Substitutions in a minibinder modelled against a Zymomonas mobilis response regulator receiver protein

Target sequence: MASRILIVEDNELNLKLFCDLLRAHNFEVEPVRDGRGMLERAQNFMPELIIMDIQLPHVSGLELITQLKKTERLCHIPVMAVTAYAAPEDEQKIRQAGATSYIAKPISVIRFLEAVKALI

Starting binder, 94 residues: MKTLEEKLAKAEKIFKDNLELMKRNKPPRSEKIEIFKQLAEELISVFGDDDDDGDGPDDPPVIDTVIKYYLSIIADYFKDDDDVKYLKEVFKKI

In silico complex, binder last:
Amino acid sequence: MASRILIVEDNELNLKLFCDLLRAHNFEVEPVRDGRGMLERAQNFMPELIIMDIQLPHVSGLELITQLKKTERLCHIPVMAVTAYAAPEDEQKIRQAGATSYIAKPISVIRFLEAVKALI
Amino acid sequence: MKTLEEKLAKAEKIFKDNLELMKRNKPPRSEKIEIFKQLAEELISVFGDDDDDGDGPDDPPVIDTVIKYYLSIIADYFKDDDDVKYLKEVFKKI
């Protein structure tokens, strides 16, 4: 059975890139463009990994990670954060919110795939 | 799909080398155009190489998406309106 991955990303090209990379590696992928409904989507999909773009319109990706970690049914799911900001203080905030892993944009395709495989 | 992963790694190195040229050298417009053209040609060549493995692996959508992704990042270094129109025309052909 294919491992389930939920991806939260509002940018169309970035979302397509993540989906195409993961599907080419036989993962089942649930794309989510709007972070405001993502907790319900996660509960219905029950992913084994959540990939979270930190920079989302209307909602903070950091707050979504915090909410995931406070949700009993979802708190065990590892979160890989994706962000345009690579400064060490940004990484610390992401880990403090509960993220297990962190990838900076522009995406290293090889490191992205390695990080996903390490978390599943 | 070791061949796909090898092609992805080669494409990423080509992309990173060209990105570094754009970032550090701040090249004049004609050189920016040459870097963009060279990157597009090299990426198409990496993924389109005939390695004589018969049909090869099924060509998933990821190949076009990666090419477009890398080119879009380099395109951000083209700021005036004439350059942007040129790049949009090139993207339609790729």

The site comprised a helical stretch of the target (Leu13 to His25), a loop (Pro106 to Ser108) and the helix following it (Val109 to Lys117). From the binder's first helix, Glu5 reached target His25 and Lys117, Leu8 and Ala9 met Val109 and Ile110, and Glu12 hydrogen-bonded around Ser108. From its third helix, Val62, Thr65, Tyr69 and Ile73 ran from target Asp20 across Leu17 to Pro106.

All structures and outcomes were computed, and none was confirmed by experiment. Each variant was built on and compared with the incumbent, the best design up to that point. All substitutions refer to the binder.

Due to Leu8Ile, Pro60Ala, Pro61Lys and Ile73Met, the predicted interaction was undermined. Ile8 added contact with target Ile110, Lys61 formed a salt bridge with Asp20, Met73 stayed against Pro106, and Ala60 remained off the interface. However, binder Tyr69 lost its packing with target Leu13 and Ile107, and Glu12 its hydrogen bond to the Ile110 backbone. These losses may have outweighed the gains, and the starting design was kept.

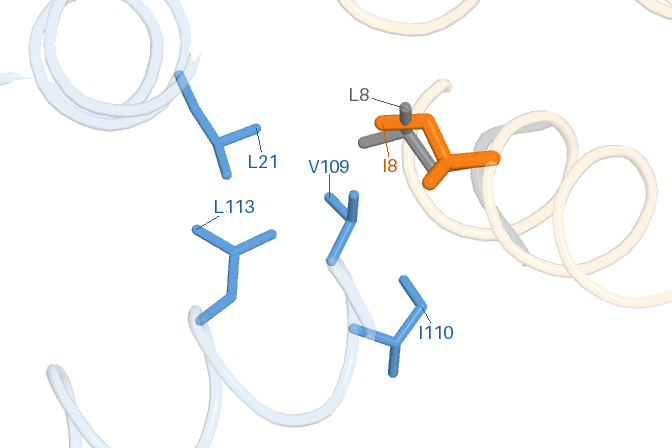
Leu8Ile is shown near target Val109 and Ile110, with the old side chain in gray, the new one in orange and target residues in blue. The close-ups each come from a single predicted structure, whose polar contacts are dashed; the description keeps to bonds found in a majority of the models.

The Glu12Asp and Lys23Arg substitutions enhanced predicted affinity. In the first helix, the shorter Asp12 kept the hydrogen bonds to target Ser108 and the Val109 backbone, exchanging the one to Ile110 for packing. Binder Arg23 only grazed target Pro106. Binder Val66 and Tyr70 both gained contact with Val109, suggesting that a shorter acid let the third helix settle closer. Both substitutions were carried forward.

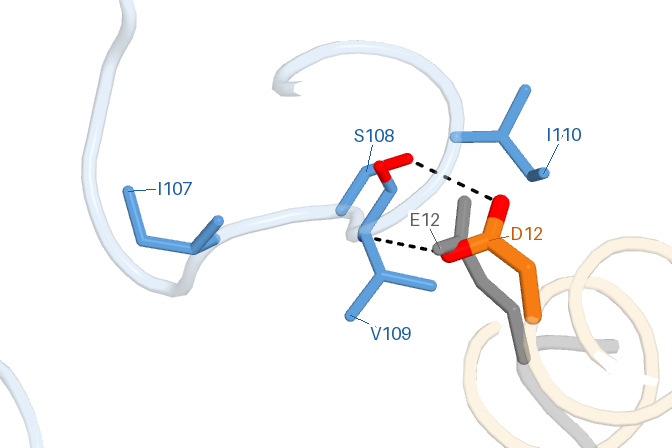
Glu12Asp is shown with target Ser108, Val109 and Ile110.

The Pro61Gly, Val62Lys, Thr65Trp and Tyr69Val variant was predicted to bind far worse and could not be placed reliably. In the third helix, Val62 had covered target Asp20, Leu21 and Ala24, Thr65 had hydrogen-bonded to Asp20, and Tyr69 had spanned Leu13, Leu17 and Ile107. Added charge, added bulk and the loss of an aromatic ring could each have spoiled this fit.

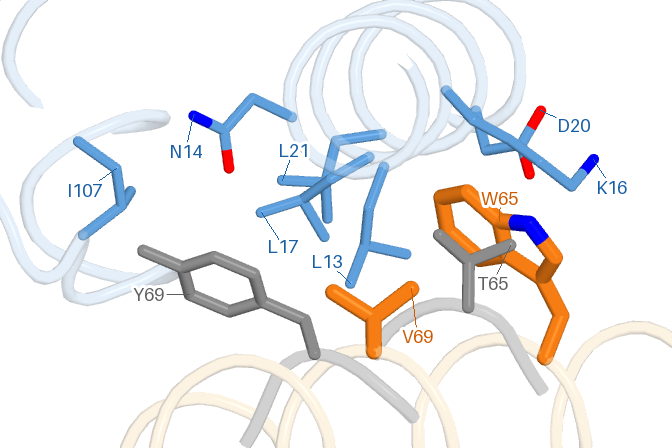
Thr65Trp and Tyr69Val are overlaid on the earlier pose near target Leu13, Leu17, Asp20 and Ile107.

After Glu5Asp, Ala9Val, Pro61Glu and Ile73Val, the binder showed a gain in computed affinity. Asp5 kept the hydrogen bond to target His25 but lost the salt bridge to Lys117, while Glu61 brought a negative charge near Asp20. Val9 and Val73 retained their predecessors' partners, target Ile110 and Pro106. The larger Val9 may have fitted more snugly, but the contacts did not explain the gain. All four were retained.

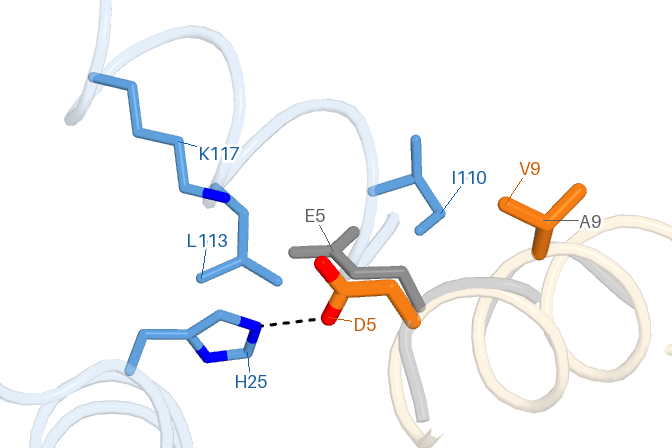
Glu5Asp and Ala9Val are shown with target His25, Ile110 and Lys117.

The next change, Leu8Glu with Leu19Phe, made the modelled hold on the target much looser, and no dependable binding mode emerged. In the first helix, Leu8 had rested against target Val109, whereas Leu19 had only brushed Pro106. A carboxylate beside a nonpolar valine was a plausible cause, although the bulkier Phe19 could have contributed.

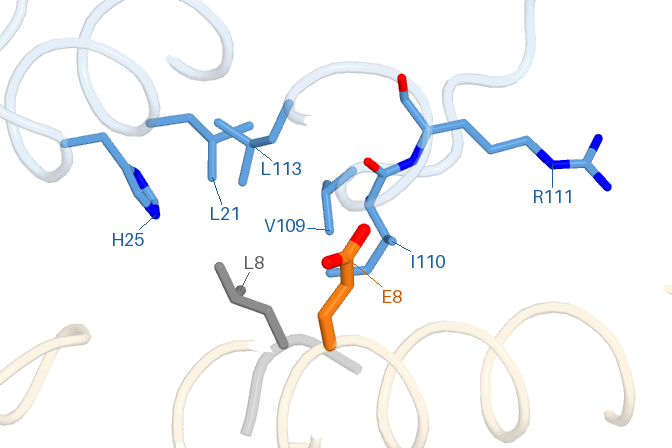
Leu8Glu is overlaid on the earlier pose near target Leu21, Val109 and Ile110.

For Ser30Gly, Asp55Met, Val62Ala and Ile67Met, predicted affinity was higher than the incumbent's. Only position 62 touched the target, and alanine there kept contact with Asp20 while giving up Leu21. Binder Asp58 newly met target Arg23 and Ala24, and Lys2 hydrogen-bonded to the Ala24 backbone. The smaller side chain perhaps let this end of the third helix approach more closely. This variant became the incumbent.

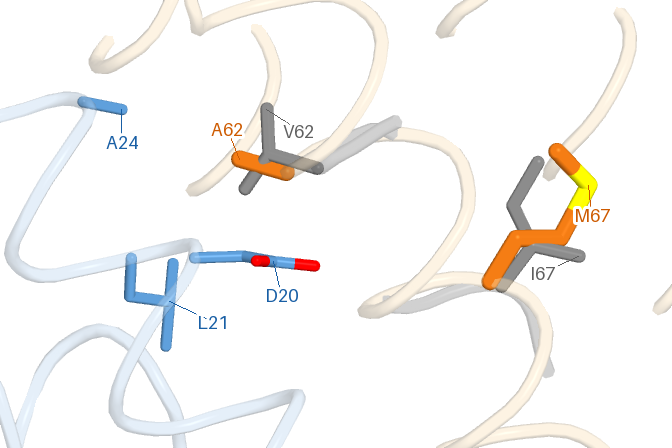
Val62Ala and Ile67Met are shown with target Asp20, Leu21 and Ala24.

With Leu8Lys and Ala62His, the modelled interaction was severely undermined. The binder took up a different pose, in which position 8 no longer met target Val109 and position 62 had left Asp20. Either a charge at the former or a bulky ring at the latter might have displaced it.

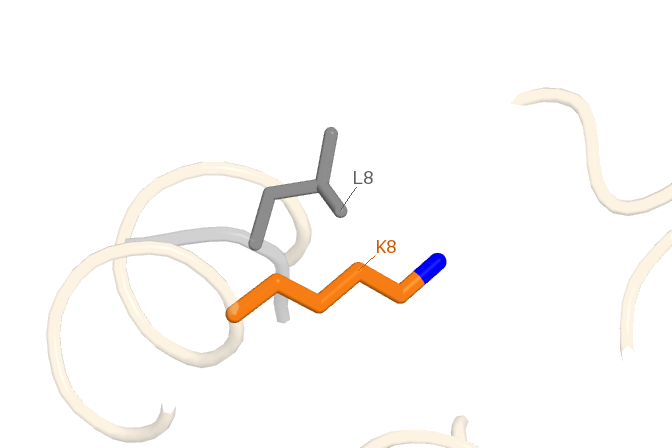
Leu8Lys is shown with the old binder overlaid on the new pose and no target residue close enough to draw.

The Lys26Gly and Ile63Phe substitutions greatly reduced predicted affinity and left the binder's position uncertain. Neither Lys26, in a loop, nor Ile63, in the third helix, had been in sustained contact with the target, so the contacts offered no explanation. A disturbance of the binder's own fold was possible.

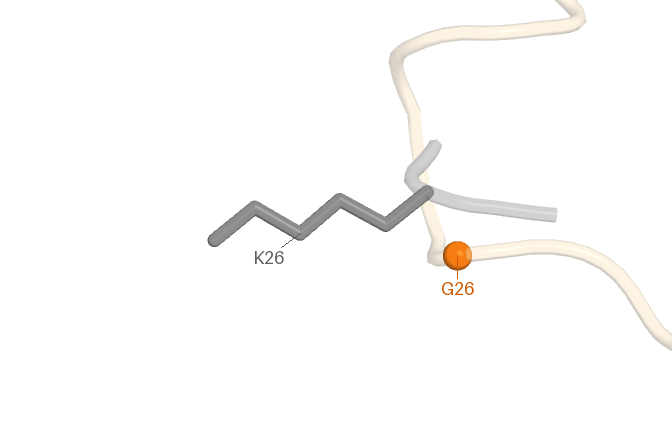
Lys26Gly is overlaid on the earlier pose, with no target residue close enough to draw.

The variant carrying Val9Ile, Lys16Leu, Arg23Lys and Tyr70Leu was expected to bind much worse, and no credible complex formed. Binder Lys16 and Arg23 had been marginal contacts, while Val9 had lain against target Ile110. Tyr70 had both touched target Val109 and hydrogen-bonded to its backbone. Leucine cannot supply that side-chain bond, making Tyr70Leu a likely, though unisolated, contributor.

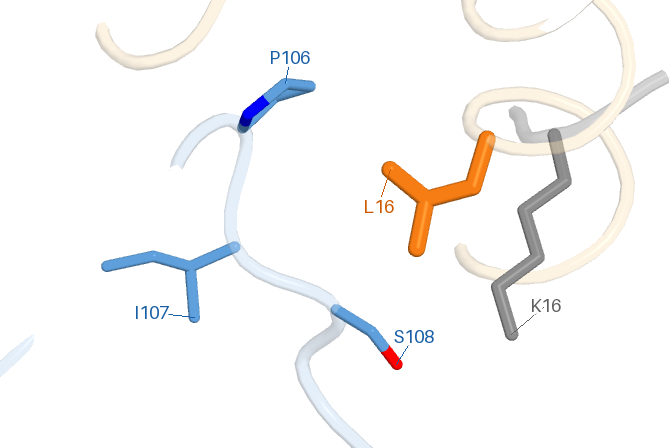
Lys16Leu is shown near target Pro106, Ile107 and Ser108.

After Lys16Ala and Asp58Asn, computed affinity was roughly level with the incumbent's. Ala16 gave up a faint contact with target Ser108. Asn58, early in the third helix, kept the contacts with target Arg23 and Ala24 and added a hydrogen bond to the Arg23 backbone. Neither original charge appeared essential, and the incumbent stood.

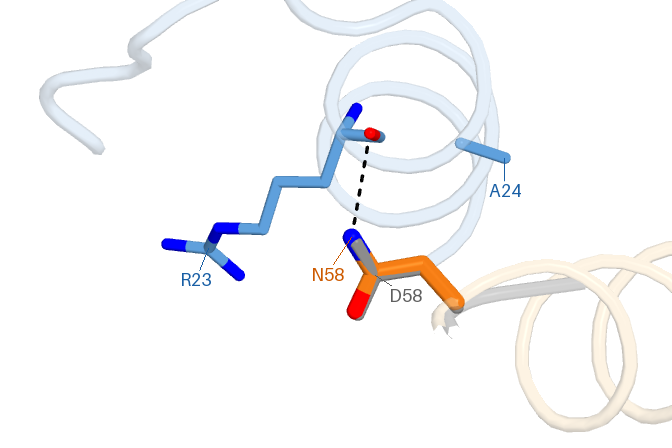
Asp58Asn is shown with target Arg23 and Ala24.

The change to Asp59Gln and Phe91Ile tightened the predicted hold on the target. Gln59 lost a glancing contact with target Ala24, position 91 in the fourth helix stayed off the interface, and binder Lys2 lost its hydrogen bond to Ala24. The contacts therefore did not account for the improvement. Both substitutions were carried forward.

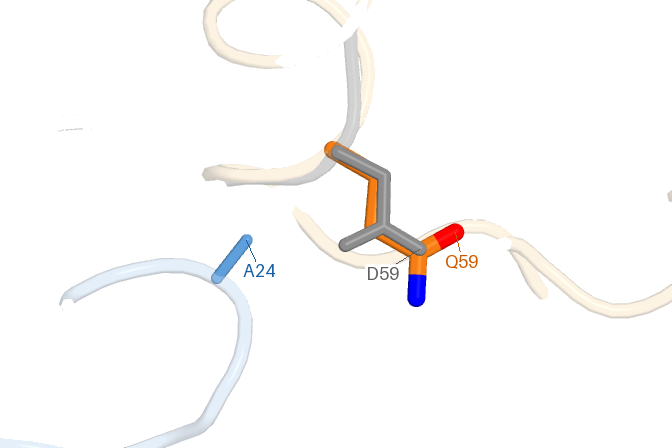
Asp59Gln is shown near target Ala24.

For Asp53Gly with Asp81Glu, predicted affinity was similar to the incumbent's. These positions, in a loop and the fourth helix, had no lasting target contact before or after, consistent with the lack of effect. Neither substitution was kept.

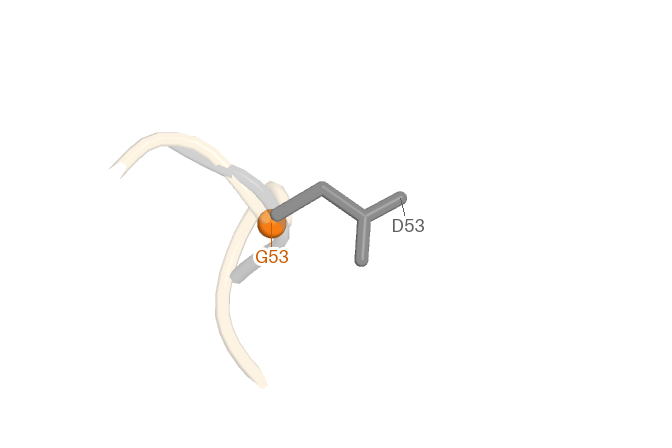
Asp53Gly is shown with no target residue close enough to draw.

With Lys16Leu and Asp64Lys, the computed interaction was essentially undisturbed. Binder Lys16 had sat near the similarly charged target Arg111, whereas Leu16 rested against Ser108. Binder Leu19 replaced Phe15 against target Pro106, and position 64 stayed clear. The incumbent remained, and the tolerance of Leu16 suggested that it had not by itself caused the earlier loss alongside Tyr70Leu.

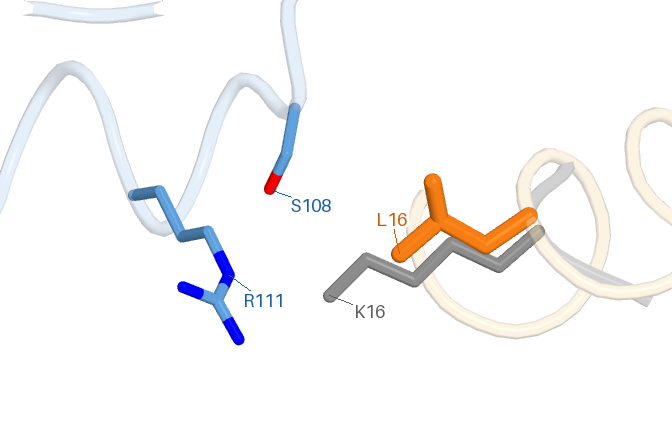
Lys16Leu is shown with target Ser108 and Arg111.

The Leu4His and Asp12Trp substitutions sharply reduced predicted affinity. His4 lost light contacts with target Ala24 and His25. Trp12 lay across target Pro106, Ile107 and Ser108, but lacked the aspartate's hydrogen bonds to Ser108 and Val109. Binder Asp5 also lost its bond to His25, and Asp58 left target Arg23 and Ala24. Nonpolar bulk apparently could not replace a small hydrogen-bond acceptor at this loop.

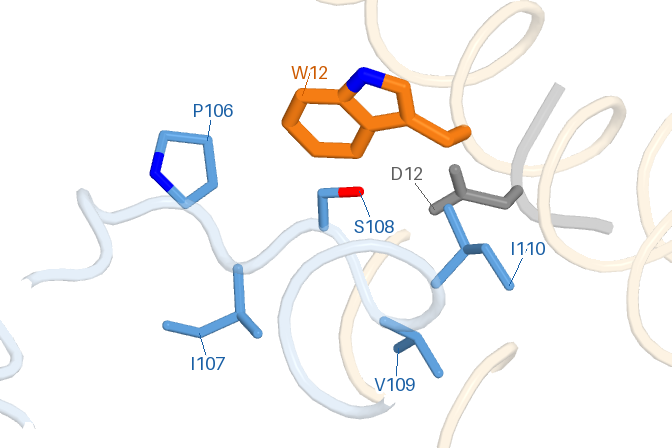
Asp12Trp is shown with target Pro106, Ile107, Ser108 and Val109.

The Glu61Thr and Thr65Leu variant was predicted to bind far worse. In the incumbent, Glu61 formed a salt bridge with target Lys16 and Thr65 a hydrogen bond with Asp20. The new residues preserved the packing but made neither polar interaction, and binder Asp12 lost its bond to the Val109 backbone. This charged patch seemed to need polar partners as well as a matching shape.

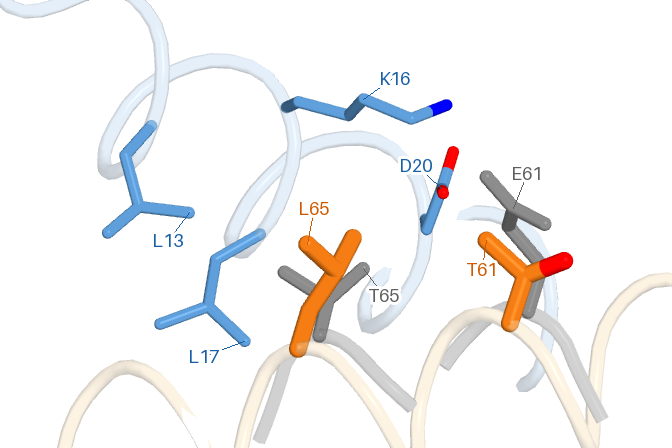
Thr65Leu and Glu61Thr are shown with target Lys16, Leu17 and Asp20.

After Val9Tyr, Asp12Met, Lys16Asp and Thr65Asn, the binder showed a large loss in computed affinity and could not be docked with confidence. Tyr9 put a large ring where valine had met target Ile110, Met12 removed the carboxylate serving Ser108, and Asp16 reversed the charge near Arg111. Asn65 remained polar but lacked the branched shape that had fitted against target Leu17 and Asp20. Their effects could not be separated.

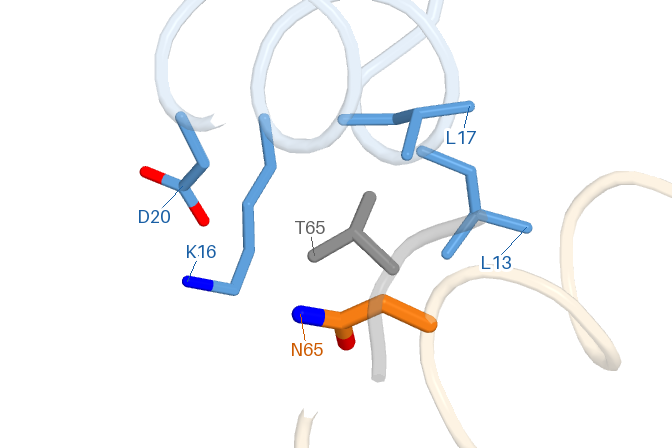
Thr65Asn is shown near target Lys16, Leu17 and Asp20.

The change to Leu8Arg and Glu61Leu greatly loosened the modelled hold, leaving no trustworthy pose. It replaced the nonpolar partner of target Val109 and removed the acid paired with target Lys16. Every charged residue tried at position 8 had now accompanied a large loss, though always beside another substitution.

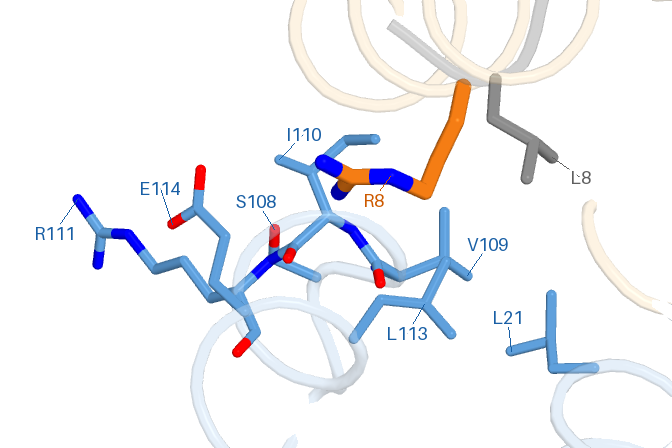
Leu8Arg is overlaid on the earlier pose near target Val109, Ile110 and Leu113.

For Asp5Val, Leu19Tyr, Lys68Arg and Tyr69Asn, predicted affinity was far lower, and the binder's placement was unresolved. Leu19 and Lys68 had only skimmed the target, but Asp5 had hydrogen-bonded to His25. Tyr69 had covered target Leu13, Leu17 and Ile107 while bonding to the Ile107 backbone. Asparagine, like valine earlier, was probably too small for that role.

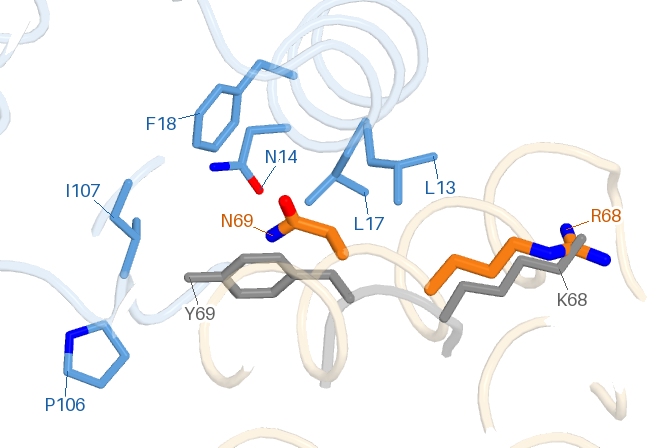
Tyr69Asn and Lys68Arg are shown near target Leu13, Leu17 and Ile107.

Due to Asp5Asn, Phe15Leu, Lys16Arg and Glu61Leu, the predicted interaction was strongly undermined. Asn5 lost the hydrogen bond to target His25, Leu15 lost Pro106, and Arg16 found no stable partner. Leu61 could not form the salt bridge with target Lys16, and binder Val66 came away from Leu21. Several small losses plausibly added up.

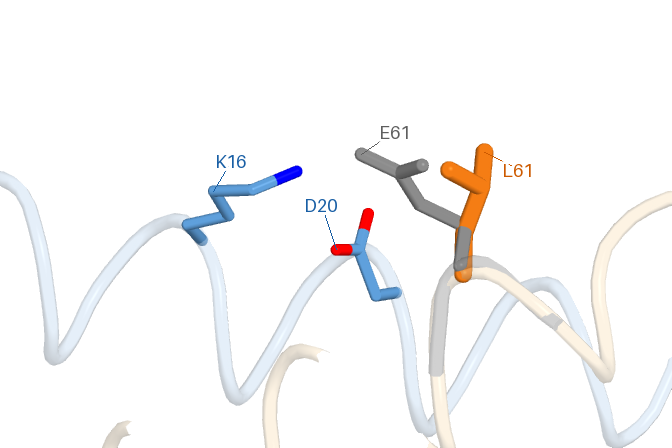
Glu61Leu is shown with target Lys16 and Asp20.

The best design overall was the incumbent established by Asp59Gln and Phe91Ile. It also carried Glu5Asp, Ala9Val, Glu12Asp, Lys23Arg, Ser30Gly, Asp55Met, Pro61Glu, Val62Ala, Ile67Met and Ile73Val. It was predicted to bind far better than the start, with a confidently modelled interface.

Final sequence: MKTLDEKLVKADKIFKDNLELMRRNKPPRGEKIEIFKQLAEELISVFGDDDDDGMGPDQPEAIDTVMKYYLSVIADYFKDDDDVKYLKEVIKKI

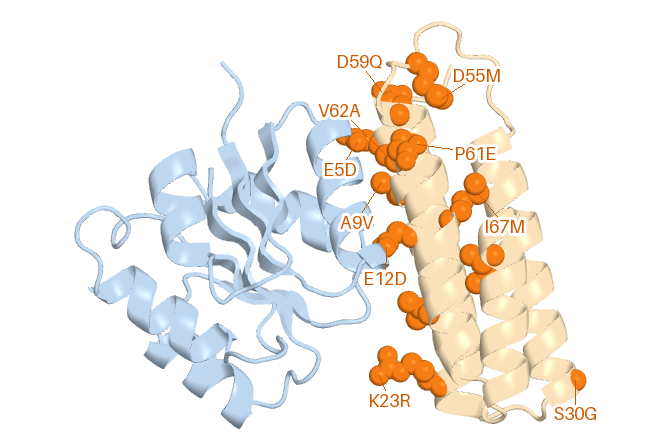
The final complex is shown with the target in pale blue, the binder in pale orange and side chains that differ from the start as orange spheres.

Since no substitution was tested alone, the preferences of this target remained inferences. In the binder's first helix, the predictions favored leucine at 8 and valine at 9 against target Val109 and Ile110, with short acids at 5 and 12 for His25 and Ser108. In the third helix, they favored glutamate at 61 for target Lys16, a small residue at 62, threonine at 65 for Asp20, and valines at 66 and 73 against the nonpolar surface. Tyrosines at 69 and 70 combined packing with hydrogen bonds to the target backbone at Ile107 and Val109. Binder position 16 tolerated alanine or leucine, and 58 asparagine. The predictions disfavored charge at 8, bulk at 12, 62 or 65, loss of the acid at 61, and replacement of either tyrosine with a smaller residue.